A binder to this site on the ClpS core domain of a Sphingobacteriaceae adaptor protein has to satisfy two kinds of chemistry at once. Aromatic and aliphatic side chains on the helices invite close packing, but they lie among acids and lysines, including those of a short loop, whose charges are costly to bury without a partner.

The target sequence is: MSTVIETEVLEEVEVSSDIGEPVKLILWNDDFNTFEHVIACLIKYIKKTYDEAEAIAWIVHTKGKSILLEGSRPNLVEYYNILKFKGLTVSLD

The starting antibody Fv is: VH: EVQLVQSGAEVKKPGASVKVSCKASGYNIADYFTYWVRQAPGQGLEWIGEILVKIRLNNFNEKFKSRATLTVDTSTSTAYLELSSLRSEDTAVYYCARENSNYYWGQGTLVTVSS VL: DIQMTQSPSSLSASVGDRVTITCKASQNILNAVAWFQQKPGKAPKGLIRSASTLFSGVPSRFSGSGSGTDFTLTISSLQPEDFATYYCQQQLYPNSTFGQGTKVEIK

Modelled complex:
């Protein structure tokens, strides 16, 4: 986006939580998490129902990724950190 | 409406076992974690363990792992905590609970262990 | 096991007071903290999950904050029904330990 010229190192300042720009928390397929571990994490931390969690896990398995939540970055970063700590492959987009 | 109704008070001798039931209504018990927590008289809350039967997941406080068994009978919508080799320090009110948008607790079951 | 240490152990307050209770984890637990209220002879009641998210139906005078190891429950204007014992719980690791409790009494 913004370019500055230049020969300087640019610091990118992330948009503040006060603005609340929408982002997506995305779960990606990986080679080492069990189906059951994914389902348990989605129920316990994302508060999905069992049927939602099972469907998400299946979509991730078959299509490579699924959206878990949409919302402001400050709110979603907390969920991102927990799922990453639990070994899931996640991003904020 | 979500409800958790527990079995009645029990009096046991040291060395015995107790099985506390927790009957769930208003939801499919197999789809949710059921948590077990106890509270000795005048003391704080102590986490015992959790179960999610659909994925065969049990986690325990290590203190109880060798003596506690968690099960769910989906046909009766009832969760069970069985605690064996009881001692006087196991005297407590035992609670079951389930979390979602609200946190639902059973009414508690007093288990008294005395000779 | 992760130790959860609450402060203070008890406090006396008047209706309308702002009450602050803290909970300190022995290691980083991210935001995985819940808060509960318990009245004598009753089961606990959930107040807050994920450090700051109120459970459905909890009055807005309750709020939570913190991350990492230091967490706070605040009651902005204490009501008569708020005299109770309050517990924090870490939810990141099995043995999901509770704090020892903070008793809030009427002054």
């Amino acid at each position: 986006m913004s370019t500055v010229i230049e020969t300087e190192v640019l610091e990118e300042v992330e948009v503040s939580s006060d603005i609340g720009e929408p982002v997506k928390l995305i779960l990606w397929n990986d080679d080492f998490n069990t189906f059951e571990h994914v389902i348990a994490c989605l129920i316990k931390y994302i508060k999905k129902t069992y049927d939602e969690a099972e469907a998400i896990a299946w979509i991730v398995h078959t299509k490579g990724k699924s959206i878990l939540l949409e919302g402001s970055r400050p709110n979603l970063v907390e969920y991102y950190n927990i799922l990453k700590f639990k070994g899931l492959t996640v991003s904020l987009d | 409406e979500v409800q958790l109704v527990q079995s009645g008070a029990e009096v046991k001798k040291p060395g015995a076992s107790v099985k506390v039931s927790c009957k769930a209504s208003g939801y499919n018990i197999a789809d949710y974690f059921t948590y077990w927590v106890r509270q000795a008289p005048g003391q704080g809350l102590e986490w015992i363990g959790e179960i999610l039967v659909k994925i065969r997941l049990n986690n325990f406080n290590e203190k109880f792992k060798s003596r506690a068994t968690l099960t769910v009978d989906t046909s009766t919508s009832t969760a069970y905590l069985e605690l064996s080799s009881l001692r006087s320090e196991d005297t407590a009110v035992y609670y079951c609970a389930r979390e979602n948008s609200n946190y639902y607790w059973g009414q508690g079951t007093l288990v008294t262990v005395s000779s | 096991d992760i130790q959860m240490t609450q402060s203070p152990s008890s406090l006396s307050a008047s209706v309308g007071d702002r009450v602050t209770i803290t909970c300190k984890a022995s290691q980083n637990i991210l935001n995985a903290v819940a808060w509960f209220q318990q009245k004598p002879g009753k089961a606990p009641k959930g107040l807050i999950r994920s450090a700051s998210t109120l459970f459905s139906g909890v009055p807005s005078r309750f709020s939570g904050s913190g991350s990492g190891t230091d967490f706070t429950l605040t009651i902005s204007s204490l009501q008569p029904e708020d005299f109770a014992t309050y517990y924090c719980q870490q939810q990141l690791y099995p043995n999901s330990t509770f704090g020892q409790g903070t008793k809030v009494e009427i002054k």

All structures and outcomes described here are computational predictions, not experimental measurements. Each chain is numbered sequentially. Antibody residues are marked VH or VL, and unmarked residues belong to the target. Each mutant is made from, and compared with, the best design so far, called the baseline.

The first mutant is VL A32W, in CDR-L1, where the alanine only grazes Ile82. It ranks worse. The model cannot place the complex with confidence, so the new contacts are unknown, but an indole may be too large for this space.

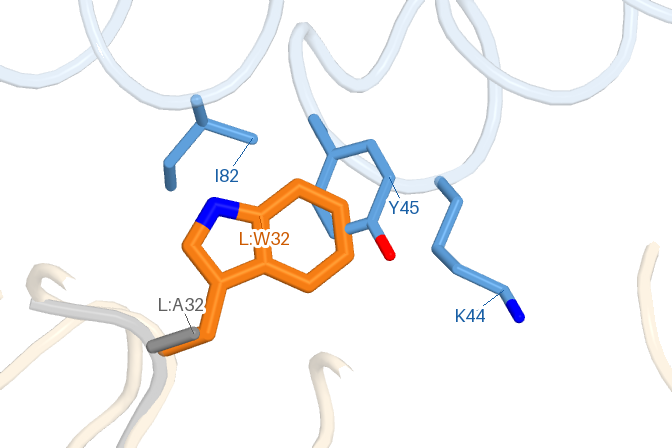
VL A32W is overlaid on the earlier pose near Lys44, Tyr45 and Ile82, with the old side chain gray, the new one orange and target residues blue. Each close-up shows one of several predicted models, with close polar atoms joined by dashes; the text counts only contacts that most of the models share.

VH K54G removes a CDR-H2 lysine that rests against Tyr50. The result is a predicted loss, with no reliable pose. Losing the lysine's methylene packing on the ring may matter in this background, as may glycine's flexibility.

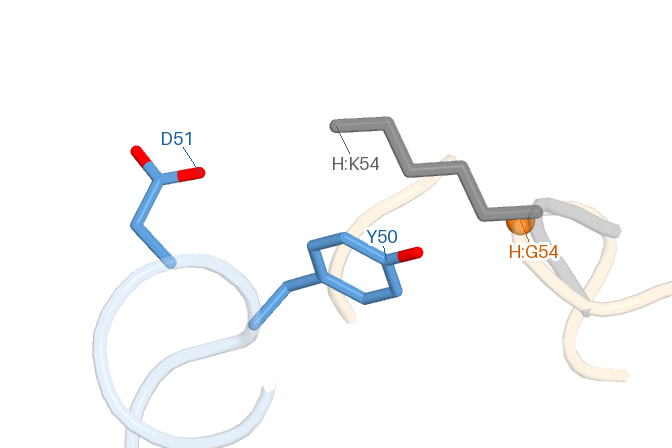
VH K54G is overlaid on the earlier pose beside Tyr50 and Asp51.

In CDR-H3, VH E99S replaces the glutamate that forms a salt bridge with Lys47. The substitution is predicted to be damaging. The pose becomes uncertain, plausibly because a short, neutral serine cannot balance the lysines nearby.

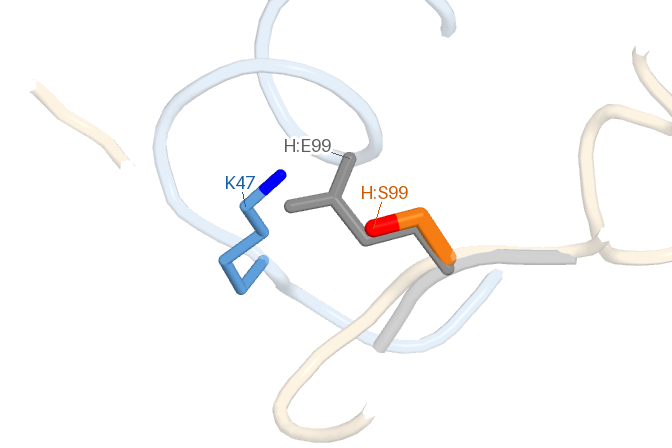
VH E99S is overlaid on the earlier pose near Lys47.

The next mutant combines VH L52K, VL L30R and VL Y93F. VH Leu52 brushes Ile43, VL Leu30 lies against Asn81, Ile82 and Phe85, and VL Tyr93 also meets Phe85. It ranks worse and yields no dependable structure. Placing charges beside nonpolar surface could be responsible, although the substitutions cannot be separated.

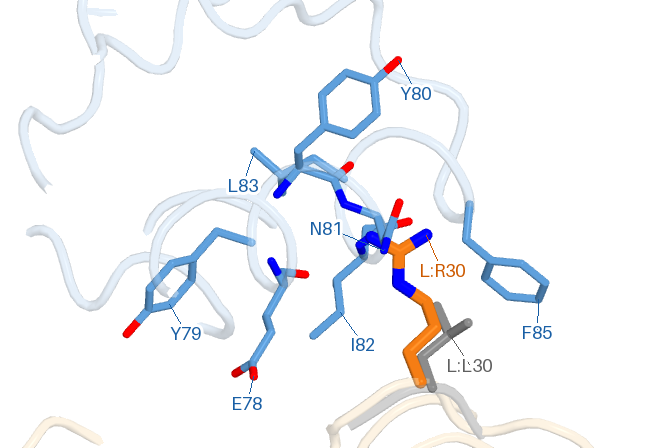
VL L30R is overlaid on the earlier pose near Glu78, Asn81, Ile82 and Phe85.

VH F33W, VL N31T and VL A32S come together. VH Phe33 covers Ala40, Ile43 and Lys44, VL Asn31 hydrogen-bonds to Glu78, and VL Ala32 sits near Ile82. This is a predicted loss, and with the pose unresolved, no contacts explain it.

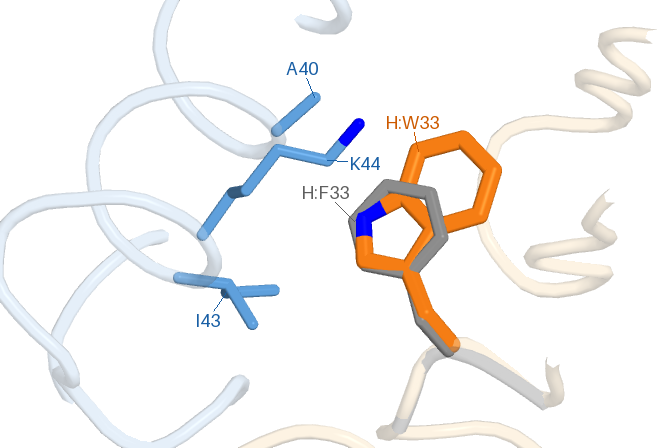
VH F33W is overlaid on the earlier pose with Ala40, Ile43 and Lys44.

Another mutant carries VH F33Q, at the ring over Ile43, with VL L30D and VL Y93F, both at residues touching Phe85. It ranks worse, again without a trustworthy pose. Making two hydrophobic contacts polar is a possible cause, but neither change is isolated.

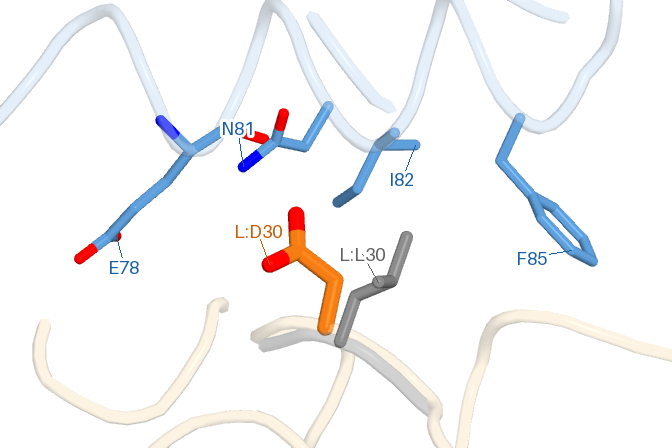
VL L30D is overlaid on the earlier pose near Glu78, Asn81, Ile82 and Phe85.

VH N100H alters a CDR-H3 asparagine that scarcely reaches Lys47. It brings a large predicted gain and becomes the baseline. The histidine lies along Lys47 and hydrogen-bonds to the backbone of Lys48. An imidazole offers both a flat face and polar nitrogens, which probably suits a loop presenting lysine methylenes and exposed peptide groups.

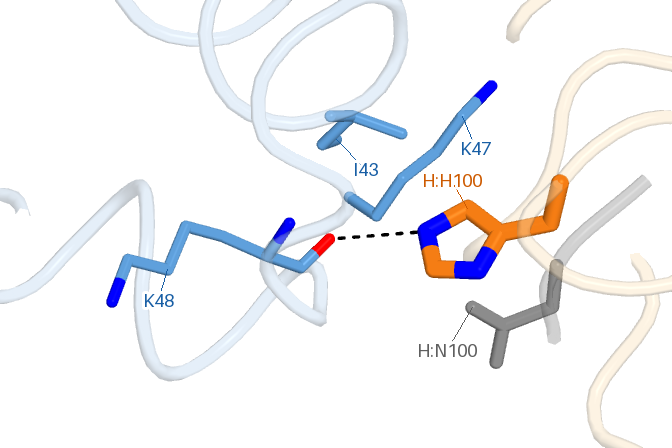
VH N100H is shown with Ile43, Lys47 and Lys48.

VH L52Y enlarges the CDR-H2 leucine at the edge of Ile43. The mutant ranks far worse, and no convincing pose emerges. A light contact need not imply spare room, and the ring may crowd the target or its own loop.

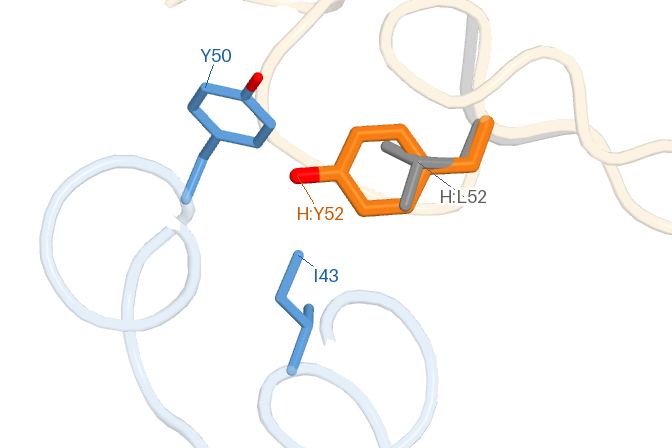
VH L52Y is shown near Ile43 and Tyr50.

VL Leu92, in CDR-L3, touches Phe85 and makes backbone hydrogen bonds to Tyr45 and Lys86. The substitution VL L92F is predicted to be damaging. Those interactions survive, the ring adds packing on Lys86, and VL Leu30 picks up Asn81, so the contacts do not account for the loss.

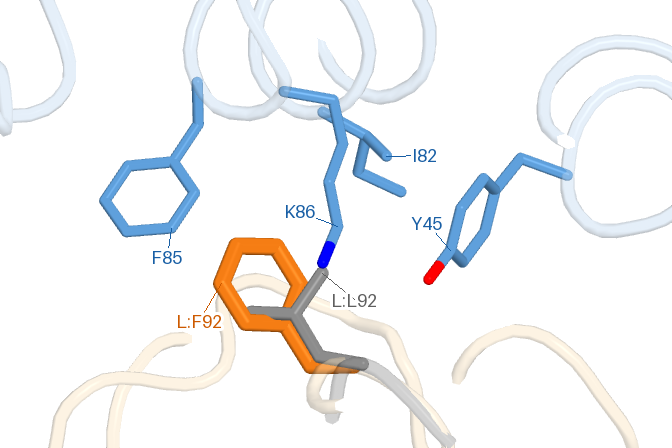
VL L92F is shown with Tyr45, Ile82, Phe85 and Lys86, the old binder laid onto the new pose.

VH S101P changes a CDR-H3 serine in marginal contact with Lys47. A large predicted loss follows. The proline makes no lasting contact, VH His100 loses its hydrogen bond to Lys48, and VH Asp31 approaches the like-charged Asp51. Proline's restricted backbone probably distorts the loop that positions the histidine.

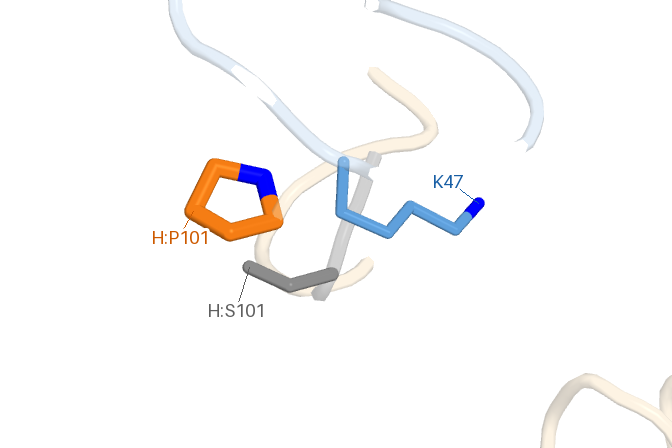
VH S101P is shown near Lys47.

VL N31I replaces an asparagine that, in the current baseline, simply rests against Glu78. It is predicted to be advantageous and is carried forward. Isoleucine keeps that contact, while VL Leu30 gains one with Asn81. A branched aliphatic group may fit the glutamate's methylenes better and help seat CDR-L1.

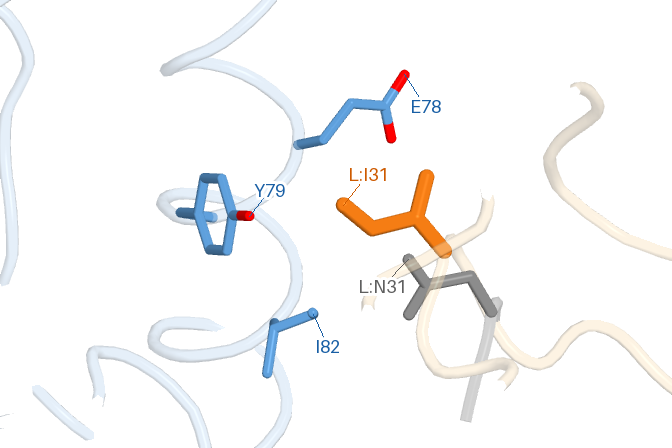
VL N31I is shown with Glu78, Tyr79 and Ile82.

VH D31K reverses the charge of a CDR-H1 residue lying against Tyr50. This mutant ranks better and becomes the baseline. The lysine retains the Tyr50 contact and forms a salt bridge with Asp51, although VH Ile55 loses touch with Tyr50. Charge complementarity is the likely benefit.

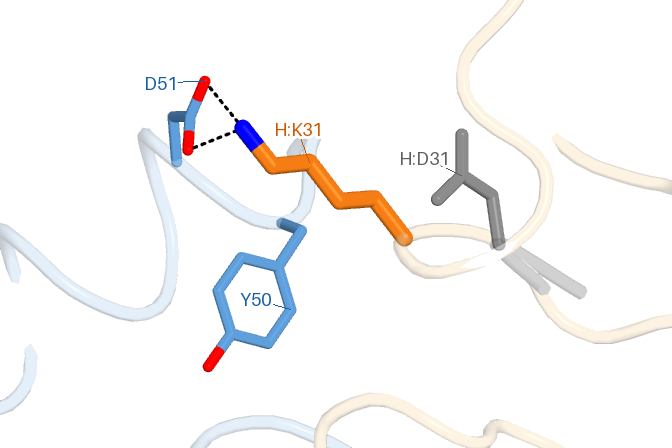
VH D31K is shown with Tyr50 and Asp51.

VL L30Y puts an aromatic ring where leucine meets Asn81, Ile82 and Phe85. It is predicted to be tolerated, with no clear change, and is not kept. Tyrosine covers the same residues, suggesting that either large side chain can serve. Elsewhere, VH Lys31 adds packing on Asp51 and VH His100 loses its packing on Lys47.

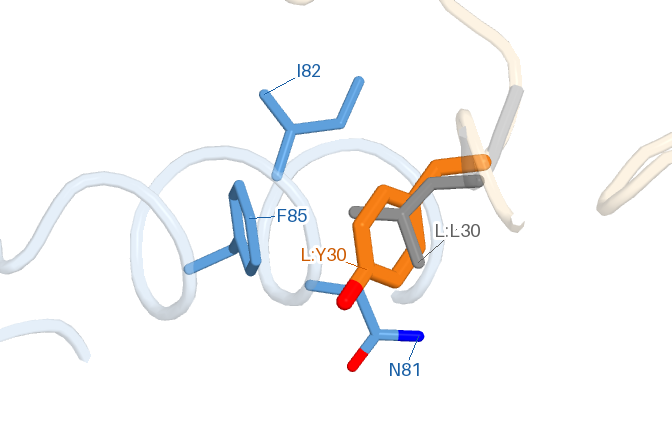
VL L30Y is shown with Asn81, Ile82 and Phe85.

VH F33W, VH K54G and VL A32L are combined next. Here VH Phe33 contacts Ile43 and Lys44, VH Lys54 contacts Tyr50, and VL Ala32 has no steady partner. The mutant ranks about level, so the baseline stands. The tryptophan keeps only Lys44, the glycine backbone hydrogen-bonds to Tyr50, and the leucine reaches Tyr45 and Ile82. VH Ile55 regains Tyr50, while VH His100 and VL Leu30 each lose some packing. Gains and losses may cancel, and the cost of VH K54G appears to depend on context.

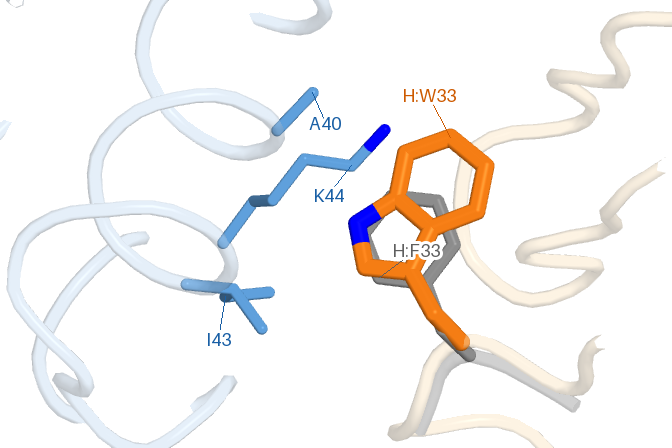
VH F33W is shown with Ala40, Ile43 and Lys44.

VL L92I moves the branch point of the leucine beside Phe85, whose backbone bonds to Tyr45 and Lys86. The predicted effect is neutral, and the baseline is unchanged. Isoleucine preserves these interactions and adds packing on Lys86, with small shifts elsewhere. Phenylalanine made the same contacts yet ranked worse, so aliphatic size or shape may be what this position prefers.

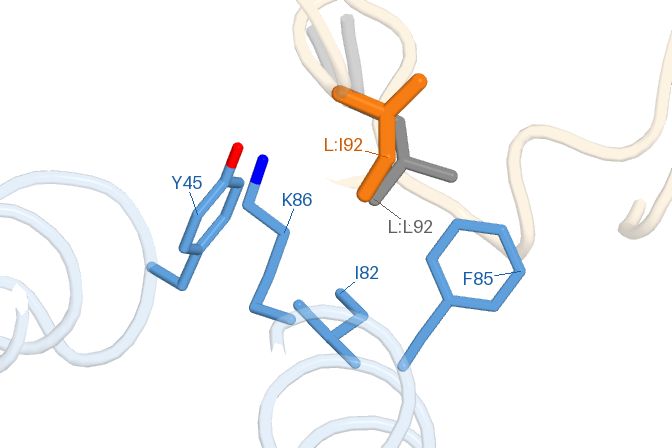
VL L92I is shown with Tyr45, Ile82, Phe85 and Lys86.

VH I55K replaces the CDR-H2 isoleucine nestled against Glu36, Ile39 and Ala40. It ranks far worse, leaving the pose undetermined. Although Glu36 might seem a partner for lysine, the patch is largely nonpolar and probably penalizes a buried charge.

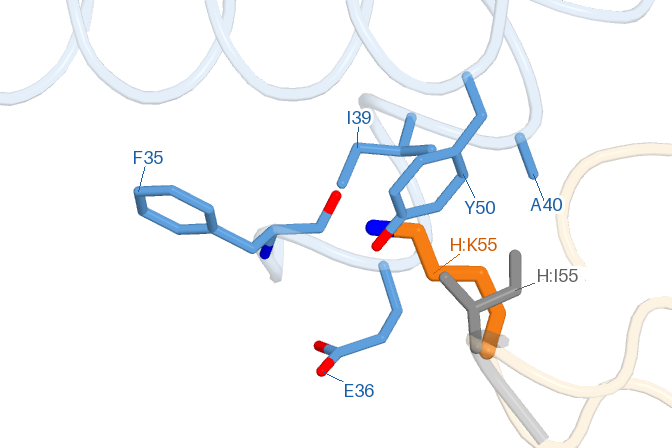
VH I55K is overlaid on the earlier pose near Glu36, Ile39, Ala40 and Tyr50.

VH F33W and VH K54G, at the contacts with Ile43, Lys44 and Tyr50, are now joined by VH H100G. The histidine spans Lys47, Lys48 and Thr49 and hydrogen-bonds to the loop backbone. The outcome is a predicted loss. The first two substitutions make the same contacts as before, but VH Gly100 holds nothing. The missing histidine is the likeliest cause, though this mutant also lacks the VL A32L that accompanied the pair earlier.

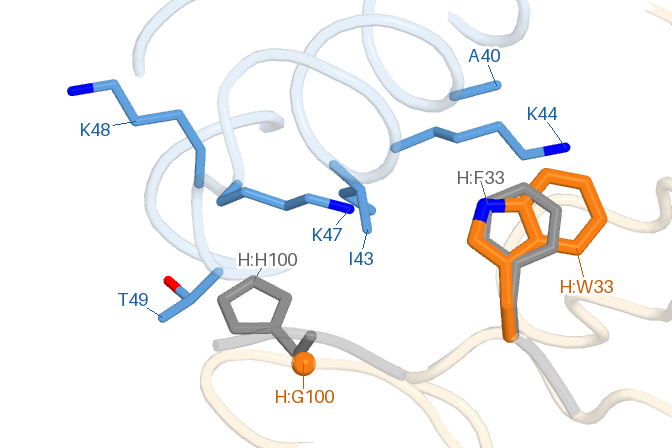
VH H100G and VH F33W are shown with Ala40, Ile43, Lys44, Lys47, Lys48 and Thr49.

VH Y35P, VL L92I and VL Y93K form another combination. VH Tyr35, in CDR-H1, skims Lys44, while VL Leu92 and VL Tyr93 both lie against Phe85. The mutant ranks better, and all three substitutions are kept. The proline has no steady contact, the isoleucine retains its backbone bonds and touches Ile82 and Phe85, and the lysine only grazes Tyr45 and Lys86. VH Glu99 switches its salt bridge from Lys47 to Lys44, VH Phe33 regains Ala40, and VH His100 loses part of its hold on the loop. Since VL L92I alone was neutral, the predicted gain probably involves the other substitutions, but neither can be credited individually.

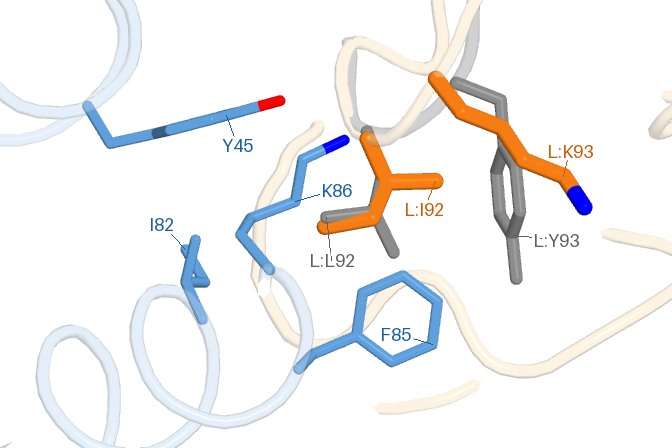
VL L92I and VL Y93K are shown with Tyr45, Ile82, Phe85 and Lys86.

This mutant is the best design overall. It carries VH D31K, Y35P and N100H with VL N31I, L92I and Y93K, ranks far better than the start, and has a confidently predicted interface.

Its sequence is: VH: EVQLVQSGAEVKKPGASVKVSCKASGYNIAKYFTPWVRQAPGQGLEWIGEILVKIRLNNFNEKFKSRATLTVDTSTSTAYLELSSLRSEDTAVYYCAREHSNYYWGQGTLVTVSS VL: DIQMTQSPSSLSASVGDRVTITCKASQNILIAVAWFQQKPGKAPKGLIRSASTLFSGVPSRFSGSGSGTDFTLTISSLQPEDFATYYCQQQIKPNSTFGQGTKVEIK

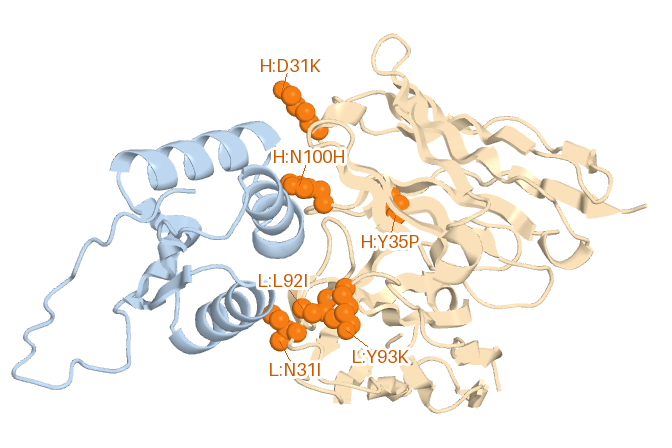
The final complex is shown with the target pale blue, the binder pale orange and the side chains that differ from the start as orange spheres.

The predictions favor a binder that covers the target's helices with hydrophobic side chains and pairs the charges between them. VH Ile55 sits on Ile39 and Ala40, and the ring of VH Phe33 on Ile43 and Lys44. On the other side, VL 30 takes leucine or tyrosine against Ile82 and Phe85, VL 31 favors isoleucine by Glu78 and Tyr79, and VL 92 takes leucine or isoleucine, with the CDR-L3 backbone bonding to Tyr45 and Lys86. VH Glu50 and VH Glu99 supply acids for the target's lysines, VH Lys31 pairs with Asp51, and VH Lys54 rests on Tyr50. Histidine at VH 100, engaging the Lys47–Lys48 loop, gives the largest predicted gain. The models argue against lysine at VH 55, loss of the acid at VH 99, proline at VH 101, and bulky aromatic rings at VH 52, VL 32 and VL 92.